Mutations in a minibinder against a Parabacteroides RelE/ParE family toxin

The binder covers a mostly helical surface, mixing hydrophobic and charged side chains, on a type II toxin-antitoxin system RelE/ParE family toxin from Parabacteroides. It is an 86-residue minibinder that meets this surface with two helices. All structures here are computed, and each change in binding reflects a model's assessment of the interface rather than a measurement.

Target sequence: MVTHLDWSAKARRNLNQIFVYYKKKSGQAAVRLFNKILDEAETLLIFPEAGKIEPLGEDMQICYRSLVIEKHFKLIYYSKNDAIRIVAIWDCRRNPSSFKQFVGK

Starting binder sequence: GDDDDDDDEEEEDEEVVEELMRRLYKRAKRQNSLLEELKEALMRAMGKDSEAGRREVRRMTAELYQQSLRFIEQLLTDLMEELRRQ

The predicted pose of the binder on its target:
């Protein structure tokens, strides 16, 4: 049973960068999206395999999963022991060839 | 002056951050309340309402709540830093 989420520094920065970007367009939209991302991440405490195995990370050392949020963001995570480690929030509109560099340290 | 149309972005930033803060703390409080309700319902359903069991659930609930508060504090601190850099 998963007992907690472990947000990496990169993932926290990704979340805040998304917030700042959307705030320029609409503060209300930014607040809603921020909370939506947190809501979706929290579902992983109950359903740790809700995200599909990420195809762009198949040949990496860690088996990353991704949970799609709002059509074009992916919450990139993996399970370790009793935690879910959230490593990044990926924007699917970016060039897929940069995925490994973005997610991998 | 009471004409602040020229500084709308800074005032909007403060108002947006305050709204986010309100939503984040409300989220943590709601989750804590839900855990308490689930614990009580489970204990009744199992016919096991012991002082030790209640103490353990209360401890776990308090622990999760404190984790949520620490996370929120970290997020808000990081956000203020990011806004300052922009």
């Amino acid at each position: 049973m998963v007992t907690h989420l472990d947000w990496s520094a990169k993932a926290r920065r990704n979340l805040n960068q998304i917030f700042v970007y959307y705030k320029k367009k609409s503060g209300q939209a930014a607040v809603r999206l921020f909370n939506k991302i947190l809501d979706e991440a929290e579902t992983l405490l109950i359903f740790p395999e809700a995200g599909k195995i990420e195809p762009l990370g198949e040949d990496m050392q860690i088996c990353y999963r991704s949970l799609v949020i709002e059509k074009h963001f992916k919450l990139i995570y993996y399970s370790k022991n009793d935690a879910i480690r959230i490593v990044a929030i990926w924007d699917c509109r970016r060039n897929p060839s940069s995925f490994k560099q973005f997610v991998g340290k | 002056g009471d004409d602040d149309d020229d500084d709308d972005e800074e005032e909007e930033d403060e108002e947006v951050v305050e709204e986010l803060m309100r939503r984040l703390y409300k989220r943590a409080k709601r989750q804590n309340s839900l855990l308490e309700e689930l614990k009580e319902a489970l204990m009744r359903a199992m016919g096991k309402d012991s002082e030790a069991g209640r103490r353990e659930v209360r401890r776990m609930t308090a622990e999760l709540y404190q984790q949520s508060l620490r996370f929120i504090e970290q997020l808000l601190t990081d956000l203020m830093e990011e806004l300052r850099r922009q």

All mutations are in the binder. Each variant is compared with the parent sequence, the best design up to that point, and its mutations are carried forward only where stated.

The first variant changes glutamate 19 to lysine, at a first-helix position that rests against target Val31. The mutation is predicted to be neutral. Lys19 only grazes Val31, and binder Leu83 loses contact with target Lys23. Glu19 has no salt bridge to lose, which may explain why reversing its charge matters little.

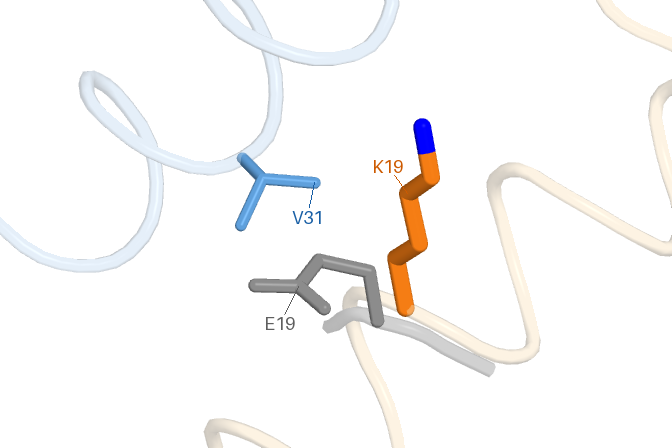
Glutamate 19 to lysine beside target Val31, with the old side chain in gray, the new one in orange and the target in blue. Throughout, dashed lines are the polar contacts of just the one model drawn; the discussion ignores those that don't recur across predictions.

The next variant combines arginine 23 to valine, arginine 27 to phenylalanine and glutamine 74 to tryptophan. In the parent, Arg23 touches target Val31, and Gln74, on the second helix, touches target Arg12. Arg27 hydrogen-bonds to target Asn35, lies against Leu38 and forms salt bridges with Asp39 and Glu42. The combination is predicted to be severely damaging, and the model cannot place the binder with confidence. Phenylalanine cannot reproduce the polar bonds of Arg27, a plausible cause, although the other mutations may contribute.

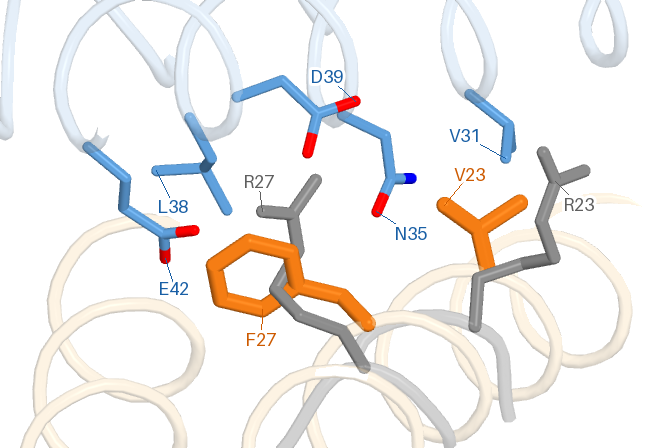
Arginine 27 to phenylalanine and arginine 23 to valine, overlaid on the parent's pose, with target Val31, Asn35, Leu38, Asp39 and Glu42.

Aspartate 13 to glutamine is paired with leucine 24 to valine, both in the first helix. Asp13 forms a salt bridge with target Lys23, and Leu24 contacts target Phe34. This variant comes out behind in the prediction. Gln13 still touches Lys23 but cannot pair with its charge, while Val24 contacts both Phe34 and Leu38. The hydrogen bond from binder Gln31 to target Glu42 also disappears. The lost polar bonds may explain the decline, but neither mutation is tested alone.

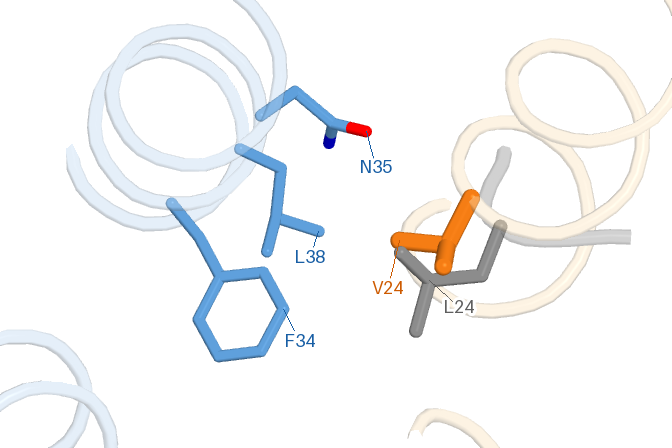
Leucine 24 to valine, with target Phe34, Asn35 and Leu38.

Another variant introduces glutamate 12 to asparagine and glutamate 19 to leucine. Glu12 has no persistent partner on the target, whereas Glu19 lies against target Val31. The pair is predicted to be tolerated, with no net gain. Asn12 stays free of the target, Leu19 keeps the Val31 contact, and binder Glu11 gains a hydrogen bond to the backbone of target Gly27. Position 19 appears indifferent to added hydrophobicity.

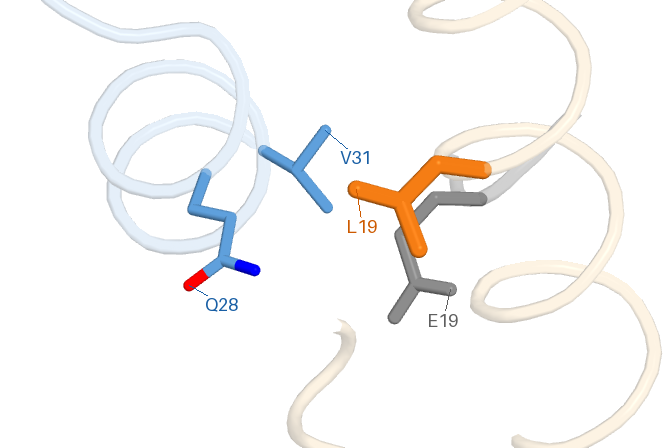
Glutamate 19 to leucine, near target Gln28 and Val31.

Leucine 20 to methionine alters a first-helix residue seated against target Phe19, Val31 and Phe34. The mutation is predicted to be deleterious. Met20 retains the aromatic contacts but loses Val31. Branched leucine probably fills this hydrophobic patch better than the slimmer, more flexible methionine.

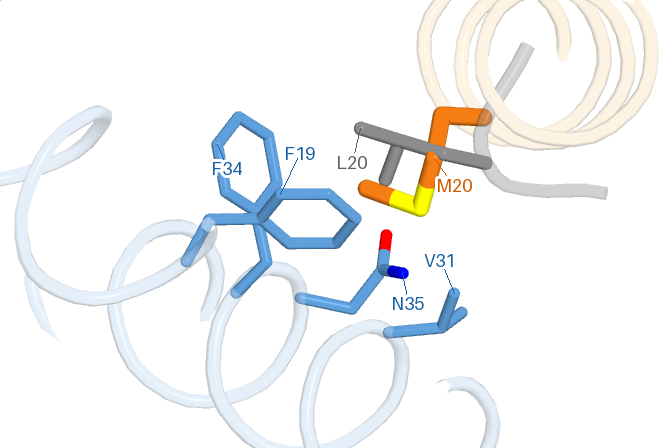
Leucine 20 to methionine, with target Phe19, Val31, Phe34 and Asn35.

Valine 16 to glutamine is tested with glutamate 82 to tryptophan. Val16, on the first helix, contacts target Phe19, Lys23 and Gly27, while Glu82, late in the second, only brushes target Arg13, Gln17 and Val20. In the prediction, the variant comes out behind. Gln16 touches Gly27 and Val31 but leaves Phe19 and Lys23, and Trp82 settles against Gln17 and Val20. A polar amide may suit the surface around Phe19 poorly, though the bulky tryptophan could also be responsible.

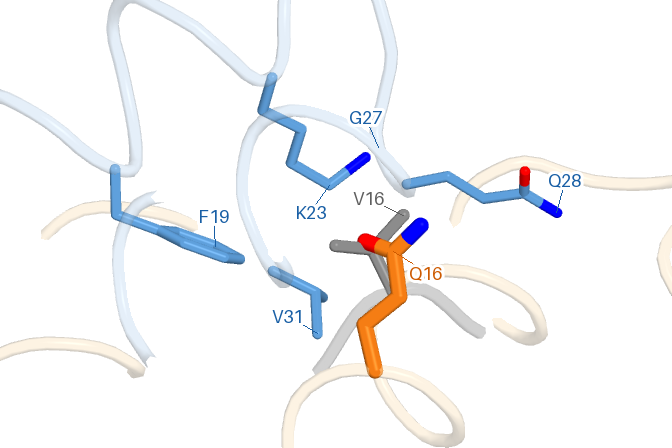
Valine 16 to glutamine, with target Phe19, Lys23, Gly27, Gln28 and Val31.

Glutamate 12 to lysine reverses the charge of a residue with no lasting target contact. The predicted effect is neutral. Lys12 finds no stable partner either, consistent with a position outside the working interface.

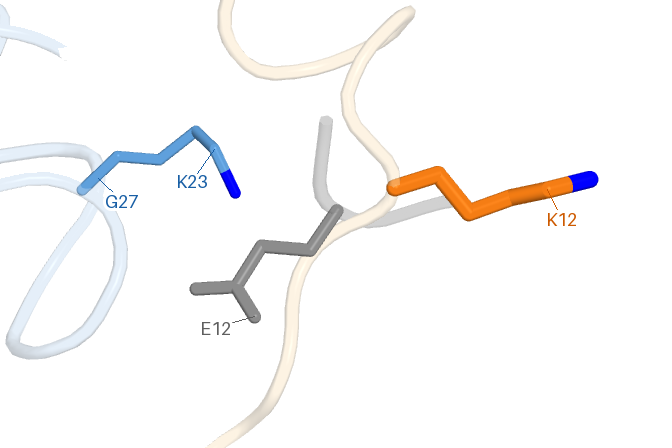
Glutamate 12 to lysine, shown with target Lys23 and Gly27.

Aspartate 78 to glutamate lengthens a second-helix side chain that forms a salt bridge with target Arg12. This mutation is predicted to be beneficial, and the variant becomes the parent sequence. Glu78 preserves the salt bridge and also lies against the arginine. The extra methylene group probably allows closer packing while keeping the charges paired.

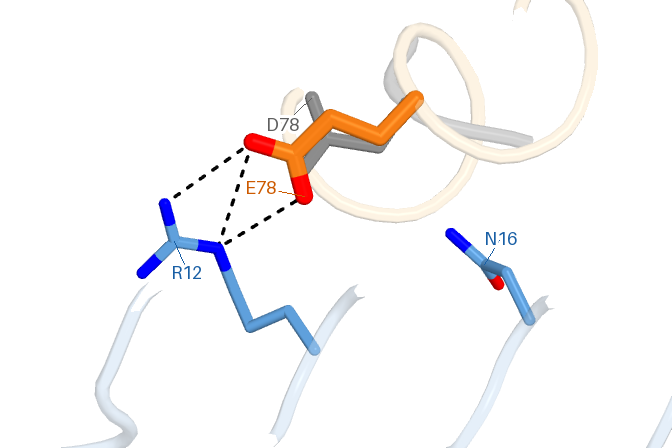
Aspartate 78 to glutamate, with target Arg12 and Asn16.

On this background, aspartate 13 to glutamate is combined with phenylalanine 71 to arginine. Asp13 pairs with target Lys23, and Phe71, in the second helix, rests on target Trp7. The variant falls far behind in the prediction, and no reliable bound arrangement emerges. Glutamate retains the charge at position 13, so the likelier cause is the arginine, which replaces an aromatic contact with a positive charge near target Arg12. The two effects are not separated, however.

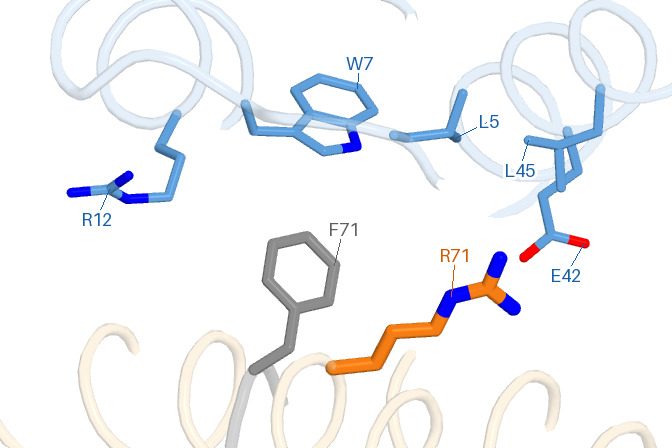
Phenylalanine 71 to arginine, overlaid on the parent's pose, with target Leu5, Trp7, Arg12, Glu42 and Leu45.

A further variant carries glutamine 31 to asparagine, leucine 42 to arginine and glutamate 82 to methionine. Gln31 hydrogen-bonds to target Glu42, and Leu42, also in the first helix, has no regular contact. In the current parent, Glu82 forms a salt bridge with target Arg13 and lies along Asn16, Gln17 and Val20. Together the mutations are predicted to be advantageous, and all three are carried forward. Asn31 keeps the hydrogen bond, Arg42 brushes target Met1, and Met82 keeps the packing without the salt bridge. Binder Phe71 and Leu75 gain contacts with target Arg12 and Leu15, respectively. Methionine may suit the surface around Val20 better than a carboxylate does, but the gain belongs to the set.

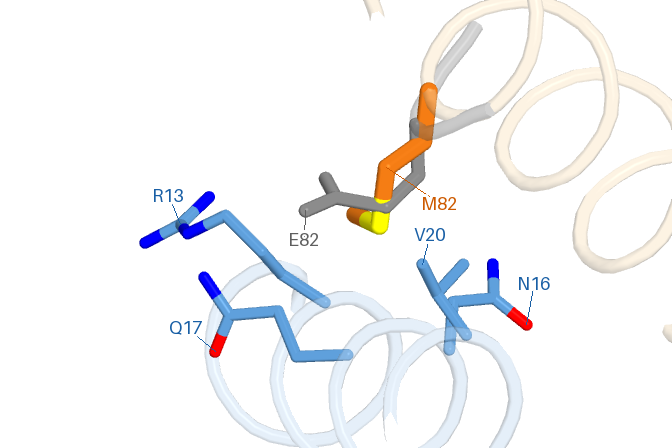
Glutamate 82 to methionine, with target Arg13, Asn16, Gln17 and Val20.

Lysine 48 to glutamate changes a loop residue that does not engage the target. The mutation is predicted to be neutral. Glu48 is likewise unengaged, so the charge here probably has little bearing on the interface.

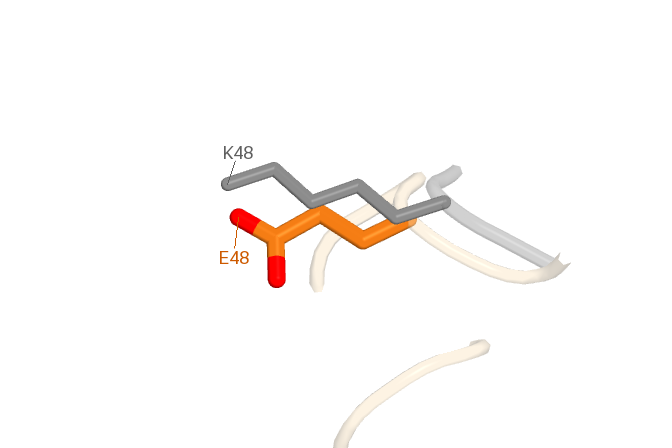
Lysine 48 to glutamate, with the old binder overlaid on the new pose and no target residue near enough to draw.

Arginine 23 to valine is now tested alone, at a position that contacts target Val31. It is predicted to be tolerated, leaving the design about level with the parent. Val23 touches Val31 and Asn35, and binder Arg27 trades a hydrogen bond to the backbone of target Leu38 for one to Asn35. This suggests that the earlier triple variant suffered from its mutations at 27 or 74, although the background has since changed.

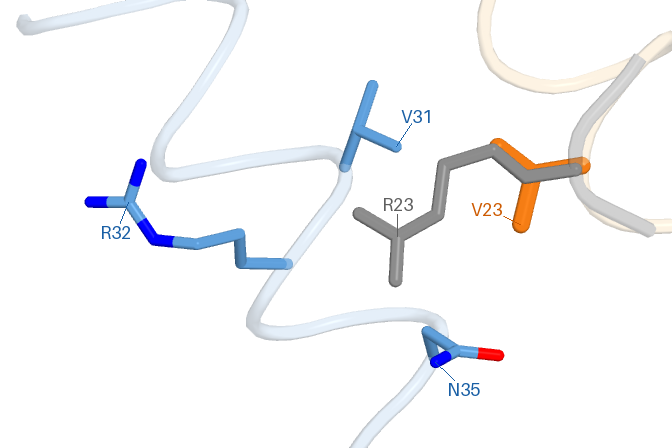
Arginine 23 to valine, with target Val31, Arg32 and Asn35.

Valine 16 to leucine is introduced with glutamate 19 to glutamine. In this parent, Val16 contacts target Phe19 and Gly27, and Glu19 contacts target Val31. The variant comes out ahead in the prediction and becomes the parent sequence. Leu16 reaches Lys23 and Val31 as well as Phe19 and Gly27, while Gln19 only skims Gln28 and Val31. Binder Arg23 gains a salt bridge with target Asp39, and Leu24 shifts from target Phe34 to Leu38. Since earlier variants at position 19 are neutral, fuller hydrophobic packing by Leu16 is the likelier explanation, though it is not isolated.

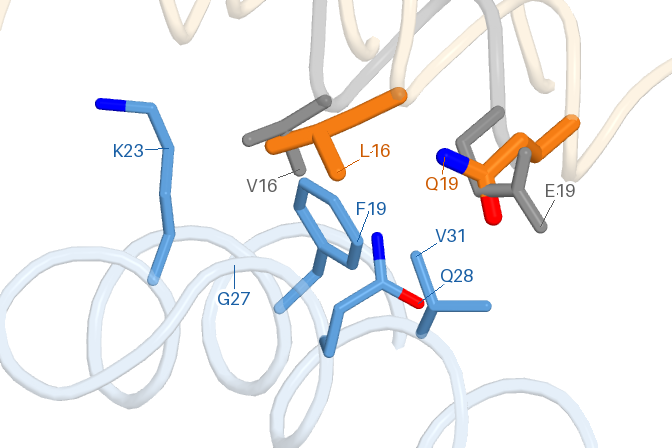
Valine 16 to leucine and glutamate 19 to glutamine, with target Phe19, Lys23, Gly27, Gln28 and Val31.

Serine 68 to arginine accompanies leucine 75 to glutamine, both in the second helix. Ser68 makes no consistent contact. Leu75 sits against target Arg12, Leu15 and Phe34, and its backbone hydrogen-bonds to Asn16. The pair is predicted to be deleterious. Arg68 forms a salt bridge with target Glu42, and Gln75 keeps the leucine's contacts while adding hydrogen bonds to Arg12 and Asn16. Binder Arg23 loses its salt bridge with target Asp39. The new bonds may not repay the cost of burying an amide beside Leu15 and Phe34.

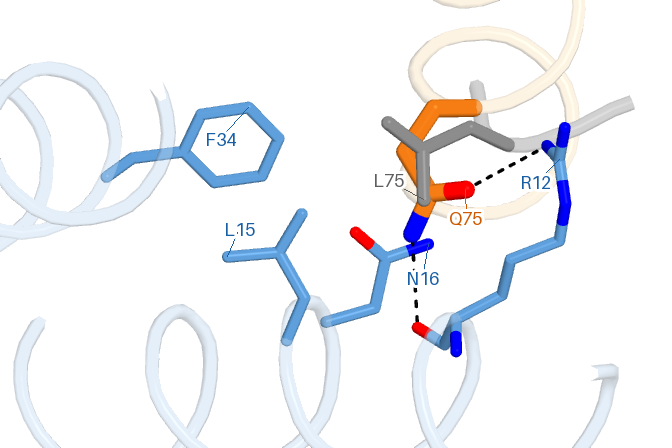
Leucine 75 to glutamine in the Arg68 variant, with target Arg12, Leu15, Asn16 and Phe34.

Leucine 75 to glutamine is also paired with leucine 34 to histidine, at a first-helix position that makes no sustained target contact. This combination comes out behind in the prediction. His34 remains off the interface, and Gln75 hydrogen-bonds to target Arg12 and Asn16 but loses Leu15 and Phe34. The bridge from binder Arg23 to target Asp39 is again absent. The glutamine appears to be a poor match for this hydrophobic site.

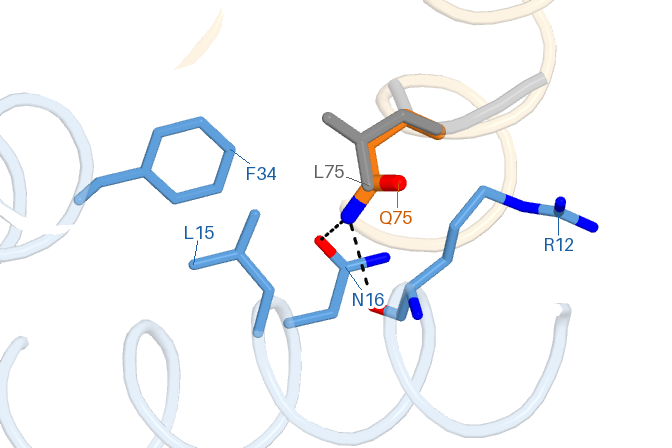
Leucine 75 to glutamine in the His34 variant, with target Arg12, Leu15, Asn16 and Phe34.

Methionine 21 to arginine, at another first-helix position without a regular target partner, is likewise combined with leucine 75 to glutamine. The variant is predicted to be damaging. Arg21 stays unengaged, Gln75 retains Leu15 and Phe34 and hydrogen-bonds to Arg12 and Asn16, and the bridge to target Asp39 is lost once more. Gln75 is never tested alone, but a decline with three different partner mutations points to it as the shared cause.

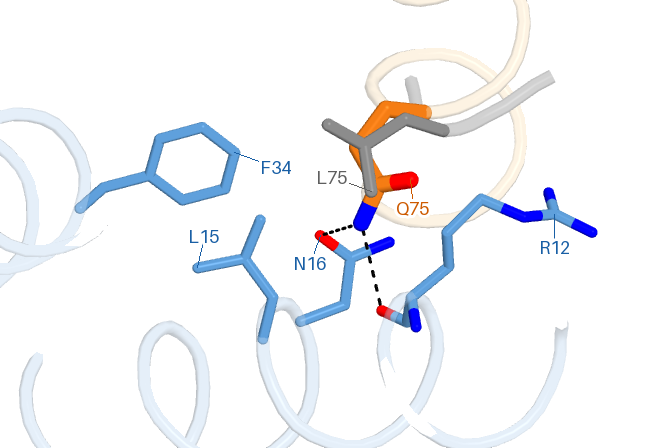
Leucine 75 to glutamine in the Arg21 variant, with target Arg12, Leu15, Asn16 and Phe34.

The best design overall carries valine 16 to leucine, glutamate 19 to glutamine, glutamine 31 to asparagine, leucine 42 to arginine, aspartate 78 to glutamate and glutamate 82 to methionine. It comes out far ahead of the starting design in the prediction, with a confidently modelled interface.

Final binder sequence: GDDDDDDDEEEEDEELVEQLMRRLYKRAKRNNSLLEELKEARMRAMGKDSEAGRREVRRMTAELYQQSLRFIEQLLTELMEMLRRQ

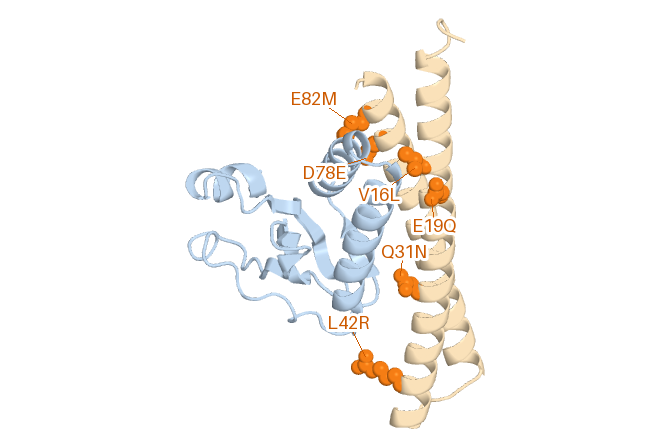
The final complex, with the target in pale blue, the binder in pale orange and the side chains that differ from the start as orange spheres.

Against this target, the predictions favor a hydrophobic center bordered by matched charges. Leucines at binder positions 16, 20 and 75 cover target Leu15, Phe19, Val31 and Phe34, Phe71 rests on target Trp7, and Met82 lies over target Val20. Around them, the favored design places Asp13 against target Lys23, Glu78 against target Arg12, and Arg27 against target Asp39 and Glu42. Only the preferences for Leu20 and Glu78 rest on single mutations, and the others are inferred from combinations. Binder positions 12, 19, 23 and 48 appear permissive. The predictions disfavor methionine at 20 and variants that remove the charge at 13 or 27 or put polar side chains at 16, 71 or 75, even when the substitution at 75 adds hydrogen bonds.